Designing a minibinder against lipoprotein YjbF

The target was lipoprotein YjbF from Enterobacteriaceae: MKTLLGGDNLIEVNNLAADPLIKPAQIIDGATWTRTMGWTEYQQVRYATARSVFKWNGTDTVKVGSDETPVRVLDEEVFTDQARWHNRYWIDSEGQIRQSEQYLGADYFPVKTTLIKAAKQ

The starting minibinder was: SPEIIFEQEIEEGGRTYILTISLKDGIVRPIAADPKSKMTPETIREMVEIAKLNRVIQAQIINN

All structures and effects described here were predicted by computation and judged at the binding interface, not measured.

The first trial changed the binder's threonine 43 to glutamate and asparagine 54 to leucine. Thr43 had no lasting target contact, while Asn54 hydrogen-bonded to the target's Gln102. Predicted affinity rose, and this became the working design. Glu43 lay against target Leu5, and Leu54 grazed target Leu104. Added nonpolar contact may have outweighed the lost hydrogen bond, though neither replacement could be credited alone.

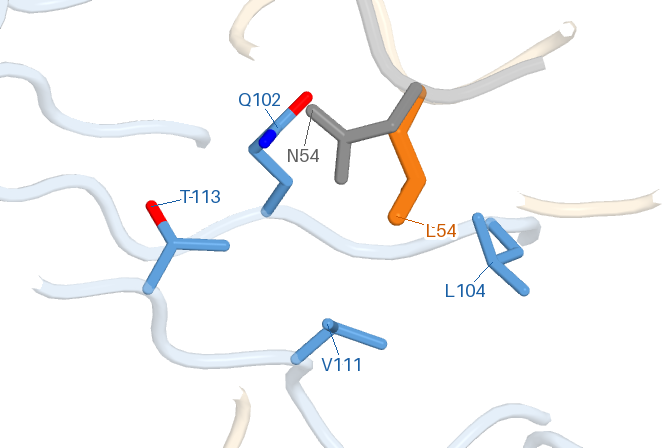
Asparagine 54 to leucine, with the old side chain gray, the new one orange, and target Gln102, Leu104, Val111 and Thr113 blue. Here and below, any dashes link polar atoms that lie close in one sampled model; the text follows the consensus of the predictions, so the two can differ.

The second trial changed isoleucine 5 to valine and arginine 55 to aspartate. Ile5 only brushed the target's C-terminal tail. Arg55, in the binder's second helix, formed salt bridges with target Asp19 and Glu76, hydrogen-bonded to Tyr89 and rested against Leu21 and Trp33. Computed binding went down. Val5 remained peripheral, but Asp55, despite a hydrogen bond to target Gln102, put negative charge beside both acids. Repulsion in place of attraction was the likely cause.

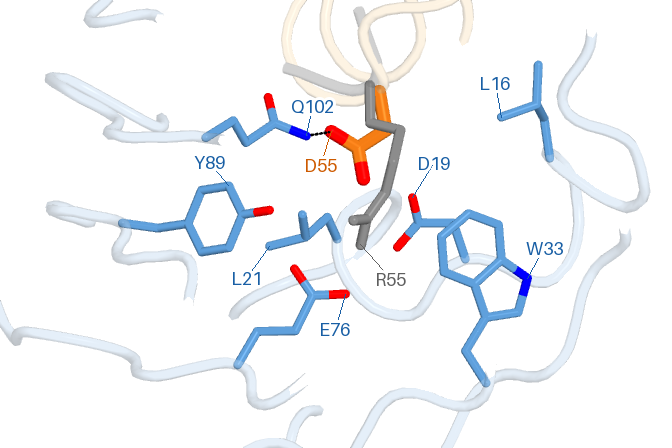
Arginine 55 to aspartate, with target Asp19, Leu21, Trp33, Glu76, Tyr89 and Gln102.

Next came isoleucine 18 to alanine, glutamate 46 to lysine and asparagine 63 to alanine. The old residues touched target Ile116, Leu5 and the backbone of Ile22, respectively. The set was predicted to be harmless, and the working design stayed. Ala18 lost contact, Lys46 hydrogen-bonded to the Leu5 backbone, and Ala63 leaned on Ile22. Small gains and losses may have cancelled.

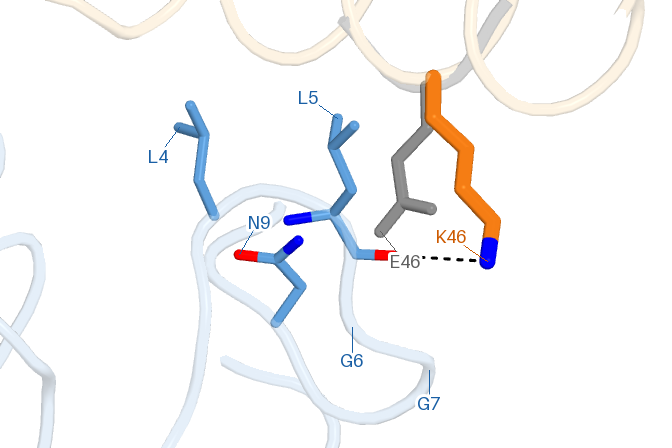
Glutamate 46 to lysine, with target Leu4, Leu5, Gly6, Gly7 and Asn9.

The fourth trial changed leucine 53 to phenylalanine. In the binder's first helix, Leu53 lay across the target strand from Leu10 to Val13. The variant scored above the working design and replaced it. Phe53 touched the same residues, so its broad ring probably covered that surface more fully.

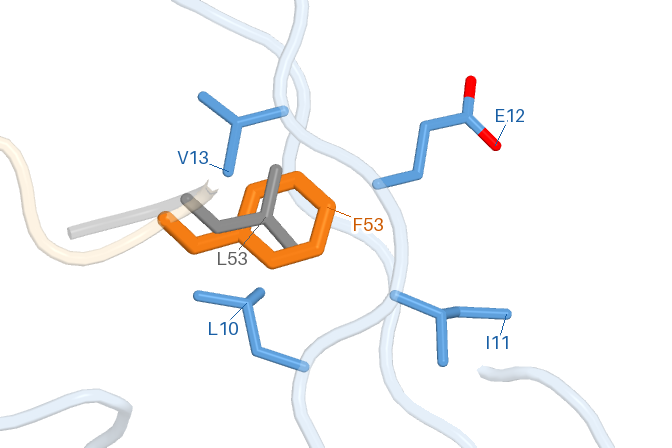
Leucine 53 to phenylalanine, with target Leu10, Ile11, Glu12 and Val13.

The fifth trial returned leucine 54, a loop residue now resting on target Val111, to asparagine. Predicted affinity fell. Asn54 only skimmed target Gln102, Val111 and Thr113. In this pose it apparently gave up nonpolar contact without recovering its hydrogen bond.

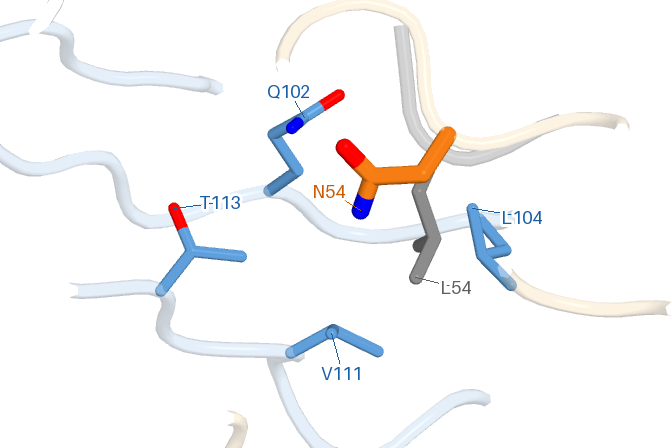
Leucine 54 to asparagine, with target Gln102, Leu104, Val111 and Thr113.

The sixth trial combined glutamate 43 to proline, arginine 55 to glutamate and isoleucine 62 to valine. These positions had contacted target Leu5, the Asp19 and Glu76 pair, and Ile22, respectively. The combination was predicted to be very harmful. The binder could not be placed reliably, so its contacts were unknown. Charge reversal at 55 and a helix disturbed by proline were both plausible causes.

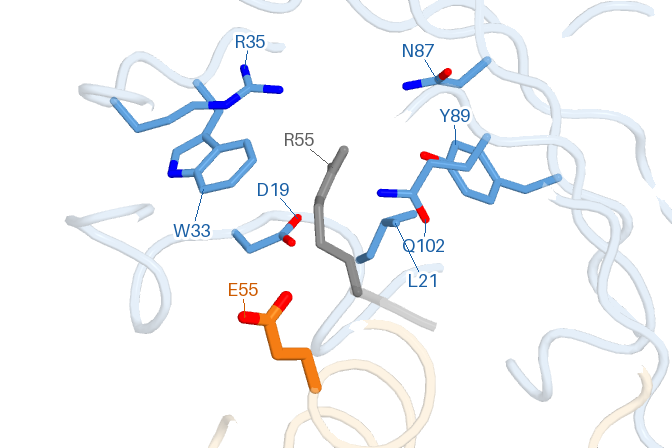
Arginine 55 to glutamate, with the variant laid onto the earlier pose beside target Asp19, Trp33, Arg35 and Tyr89.

The seventh trial paired isoleucine 21 to leucine with leucine 54 to asparagine. Ile21 had no regular target contact, and Leu54 sat on target Val111. Computed binding dropped sharply. Leu21 stayed off the target, Asn54 made only glancing contacts, and binder Gln8 lost a hydrogen bond to the backbone of target Leu115. The contacts did little to explain the size of the drop.

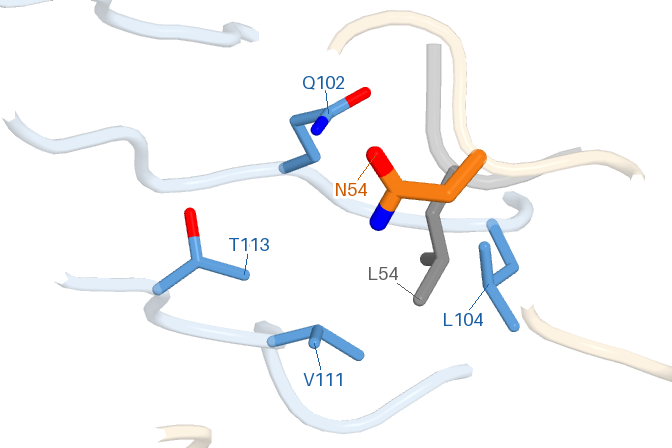
Leucine 54 to asparagine in the seventh trial, with target Gln102, Leu104, Val111 and Thr113.

The eighth trial changed isoleucine 5 to tyrosine and valine 56 to glutamate. Ile5 skirted the target's tail, while Val56 nestled against target Tyr89 and Ile97. The pair was expected to hurt greatly. Tyr5 hydrogen-bonded to target Lys117, and Glu56 to Ser100, Gln102 and Thr113. Those bonds may not have repaid the cost of stripping water from a carboxylate at a partly hydrophobic site.

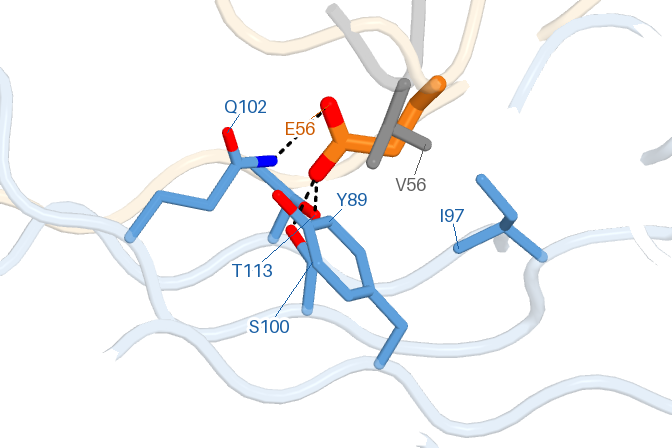
Valine 56 to glutamate, with target Tyr89, Ile97, Ser100, Gln102 and Thr113.

The ninth trial made three replacements: glutamate 9 to asparagine, glutamate 46 to tryptophan and arginine 55 to leucine. Glu9 paired its backbone with target Thr114, Glu46 touched Leu5 and the Gly7 backbone, and Arg55 bridged to Asp19 and Glu76. The variant scored far below the working design. Asn9 kept the pairing, but Trp46 and Leu55 scarcely reached the target. The lost salt bridges probably contributed, suggesting that a hydrophobic side chain could not stand in for arginine.

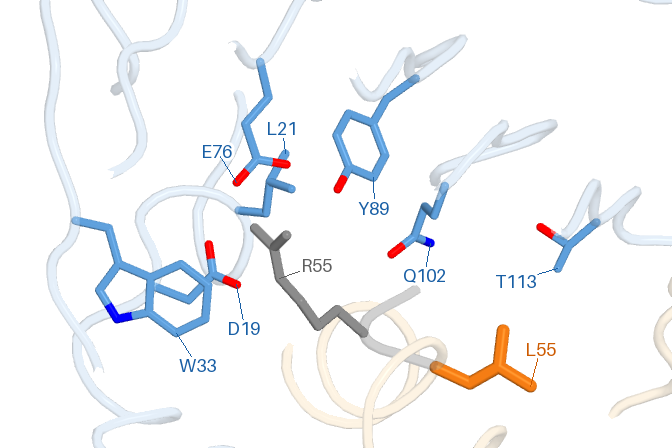
Arginine 55 to leucine, with target Asp19, Trp33, Glu76, Tyr89 and Thr113.

The tenth trial changed isoleucine 4 to methionine, glutamate 7 to alanine and glutamate 43 to aspartate. Ile4 touched target Ala119, Glu7 paired its backbone with Ile116 and Lys117, and Glu43 touched Leu5. Predicted affinity held steady, and the variant was set aside. Met4 made looser contact, Asp43 still reached Leu5, and Ala7 kept the pairing, which requires no particular side chain.

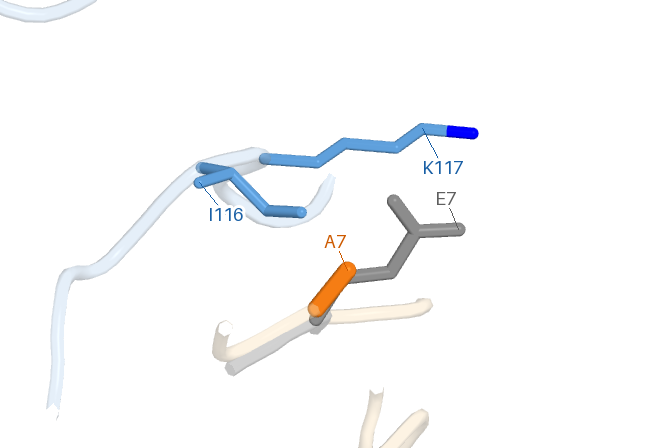
Glutamate 7 to alanine, with target Ile116 and Lys117.

The eleventh trial combined isoleucine 21 to leucine, arginine 45 to glutamate and leucine 54 to asparagine. Of the old residues, only Leu54 consistently touched the target, at Val111. Computed binding went up greatly, and this became the working design. Asn54 regained its hydrogen bond to target Gln102, and the binder's first strand slid by two residues. Binder Ile5 now paired with target Ile116 and Lys117, Glu7 with Thr114, and Glu9 with Lys112.

This variant differed from the seventh only by Glu45, so that replacement made the difference in this background. Neither Leu21 nor Glu45 held a target contact. The effect was presumably indirect, perhaps through favoring the new strand alignment.

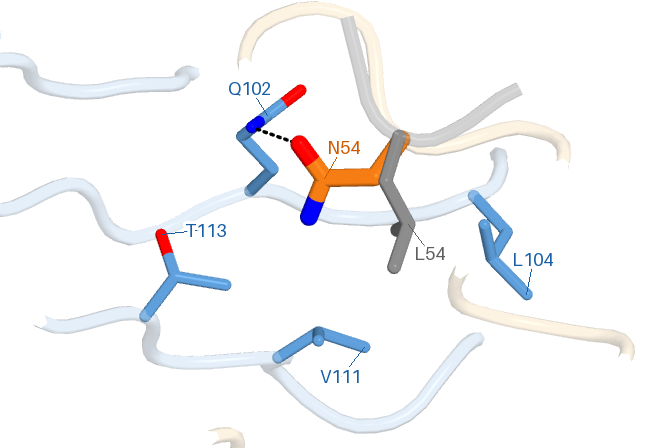
Leucine 54 to asparagine in the eleventh trial, with target Gln102, Leu104, Val111 and Thr113.

The twelfth trial changed proline 2, which touched target Ala119, to isoleucine. The replacement was predicted to be neutral and was not kept. Ile2 made the same contact, suggesting a tolerant position at the edge of the interface.

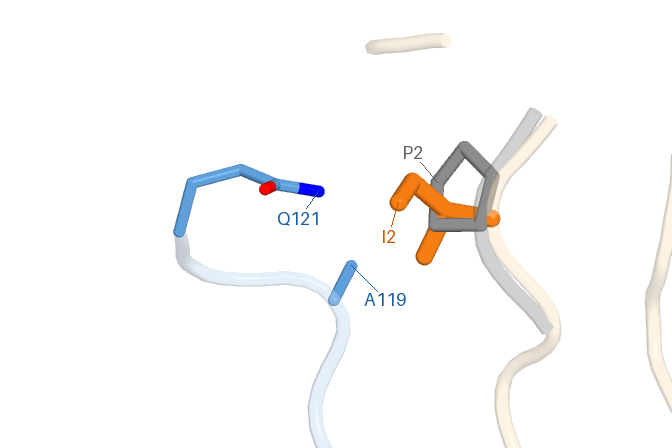
Proline 2 to isoleucine, with target Ala119 and Gln121.

The thirteenth trial changed phenylalanine 6 to glutamine and isoleucine 62 to glutamate. Phe6 lay on target Leu115, and Ile62 on target Ile22. Predicted affinity fell steeply. Both new residues kept those neighbors, but the strand slipped back, with binder Glu7 again pairing with target Ile116. Polar side chains probably suited these hydrophobic partners poorly, although the two effects could not be separated.

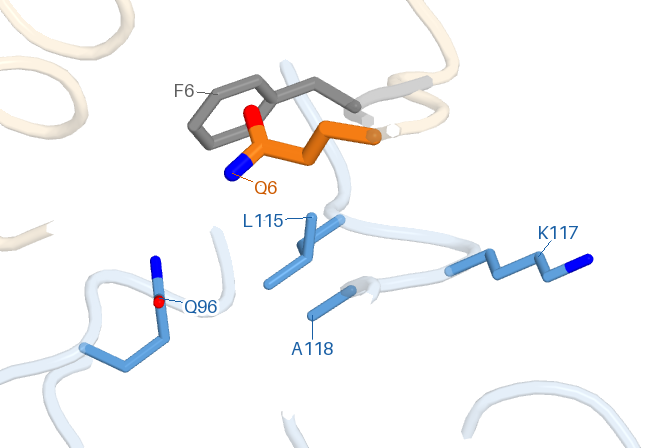
Phenylalanine 6 to glutamine, with the old binder laid onto the new pose beside target Gln96, Leu115, Lys117 and Ala118.

The fourteenth trial changed glutamate 42, which rested against target Leu5, to serine. Computed binding was essentially unchanged, and Glu42 stayed. The shorter Ser42 lost the contact, which evidently contributed little.

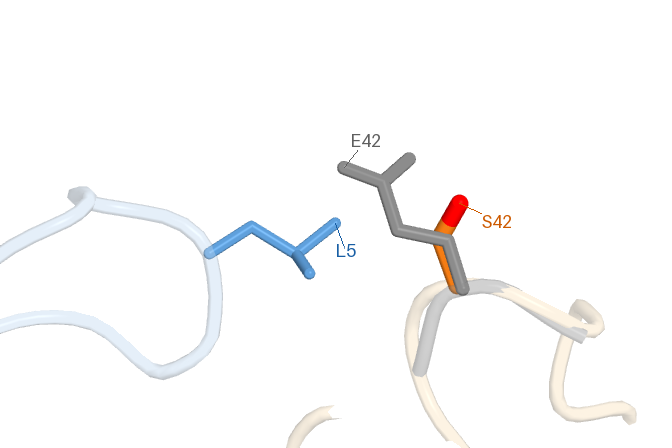
Glutamate 42 to serine, with target Leu5.

The fifteenth trial combined glutamate 9 to aspartate, glutamate 42 to asparagine and arginine 55 to tyrosine. Glu9 paired with target Lys112, Glu42 touched Leu5, and Arg55 held its salt bridges. The set was predicted to be harmful. Asp9 kept the pairing and Asn42 grazed Leu5, while Tyr55 touched its surroundings only lightly. The missing positive charge was again the likeliest explanation.

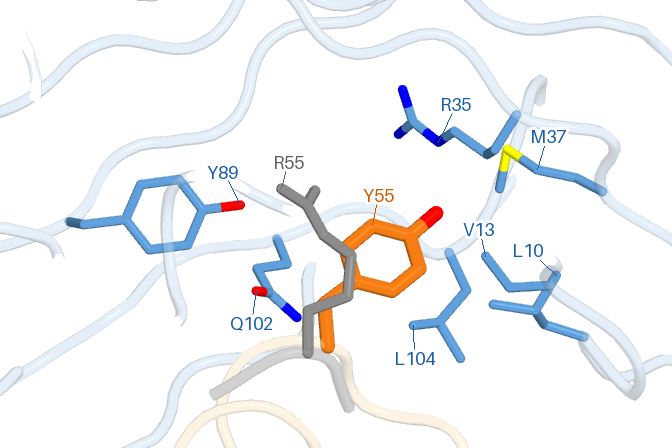
Arginine 55 to tyrosine, with target Leu10, Arg35, Met37, Tyr89 and Gln102.

The sixteenth trial changed glutamate 7 to serine, glutamate 9 to tyrosine and asparagine 63 to leucine. The glutamates paired with target Thr114 and Lys112, and Asn63 hydrogen-bonded to the Ile22 backbone. The variant scored level with the working design, which was retained. Both pairings survived, Tyr9 lay along Lys112, and Leu63 met Ile22. These positions appeared to accept varied chemistry.

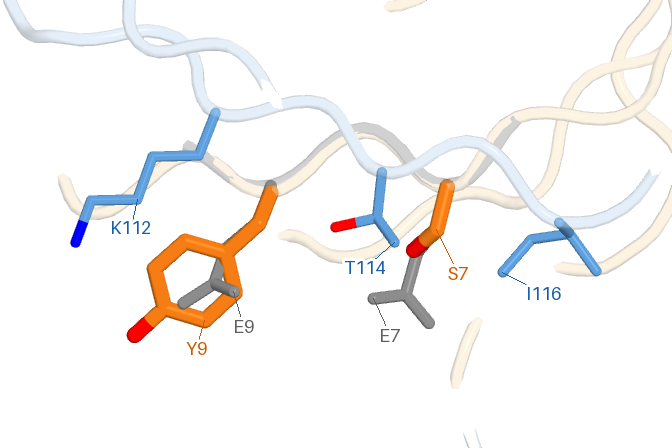
Glutamate 7 to serine and glutamate 9 to tyrosine, with target Lys112, Thr114 and Ile116.

The seventeenth trial changed glutamate 9 to arginine and isoleucine 10 to aspartate. Glu9 paired with target Lys112, and Ile10 sat against Phe109 and Val111. The pair was expected to hurt. Arg9 kept the pairing, while Asp10 left its hydrophobic partners and hydrogen-bonded to the backbone of target Leu4. Uncovering that patch probably cost most, though Arg9 was not tested alone.

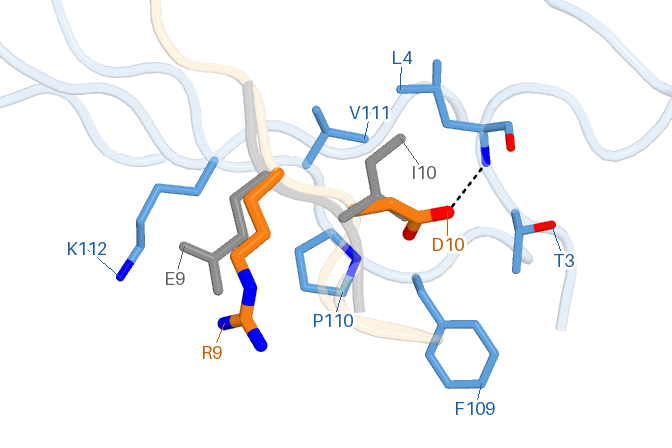
Isoleucine 10 to aspartate and glutamate 9 to arginine, with target Leu4, Phe109, Val111 and Lys112.

The best design came from the eleventh trial and scored far above the start in predicted binding. It carried Leu21, Glu43, Glu45 and Phe53, with Asn54 restored: SPEIIFEQEIEEGGRTYILTLSLKDGIVRPIAADPKSKMTPEEIEEMVEIAKFNRVIQAQIINN

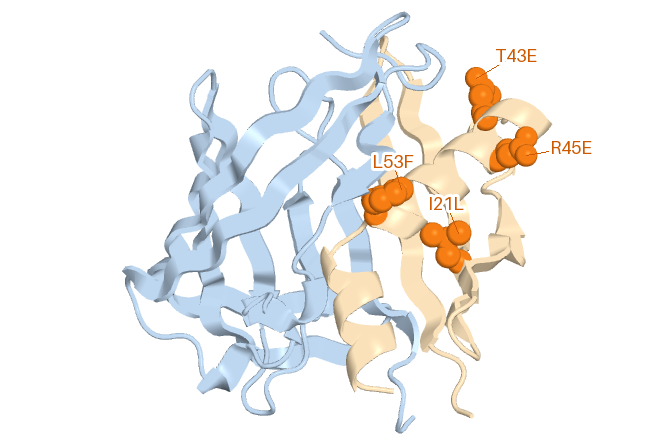
The final complex, with the target pale blue, the binder pale orange and side chains that differ from the start as orange spheres.

The predictions favored a binder that paired its first strand with the target from Lys112 to Lys117, using backbone at positions 5, 7 and 9. Side chains at 7 and 9 could vary. They also favored arginine at 55, facing target Asp19 and Glu76, and phenylalanine over leucine at 53, against target Leu10 to Val13. Hydrophobic residues appeared best at binder positions 6, 10, 56 and 62, covering target Leu115, Phe109 and Val111, Tyr89 and Ile97, and Ile22, respectively.

Position 54 depended on context. Leucine was preferred in the earlier pose, while the best design used asparagine bonded to target Gln102, together with Glu45 away from the interface. The changes to avoid, judging from variants with several replacements, were removing Arg55 and putting polar or charged groups on the hydrophobic patches, even where they gained hydrogen bonds.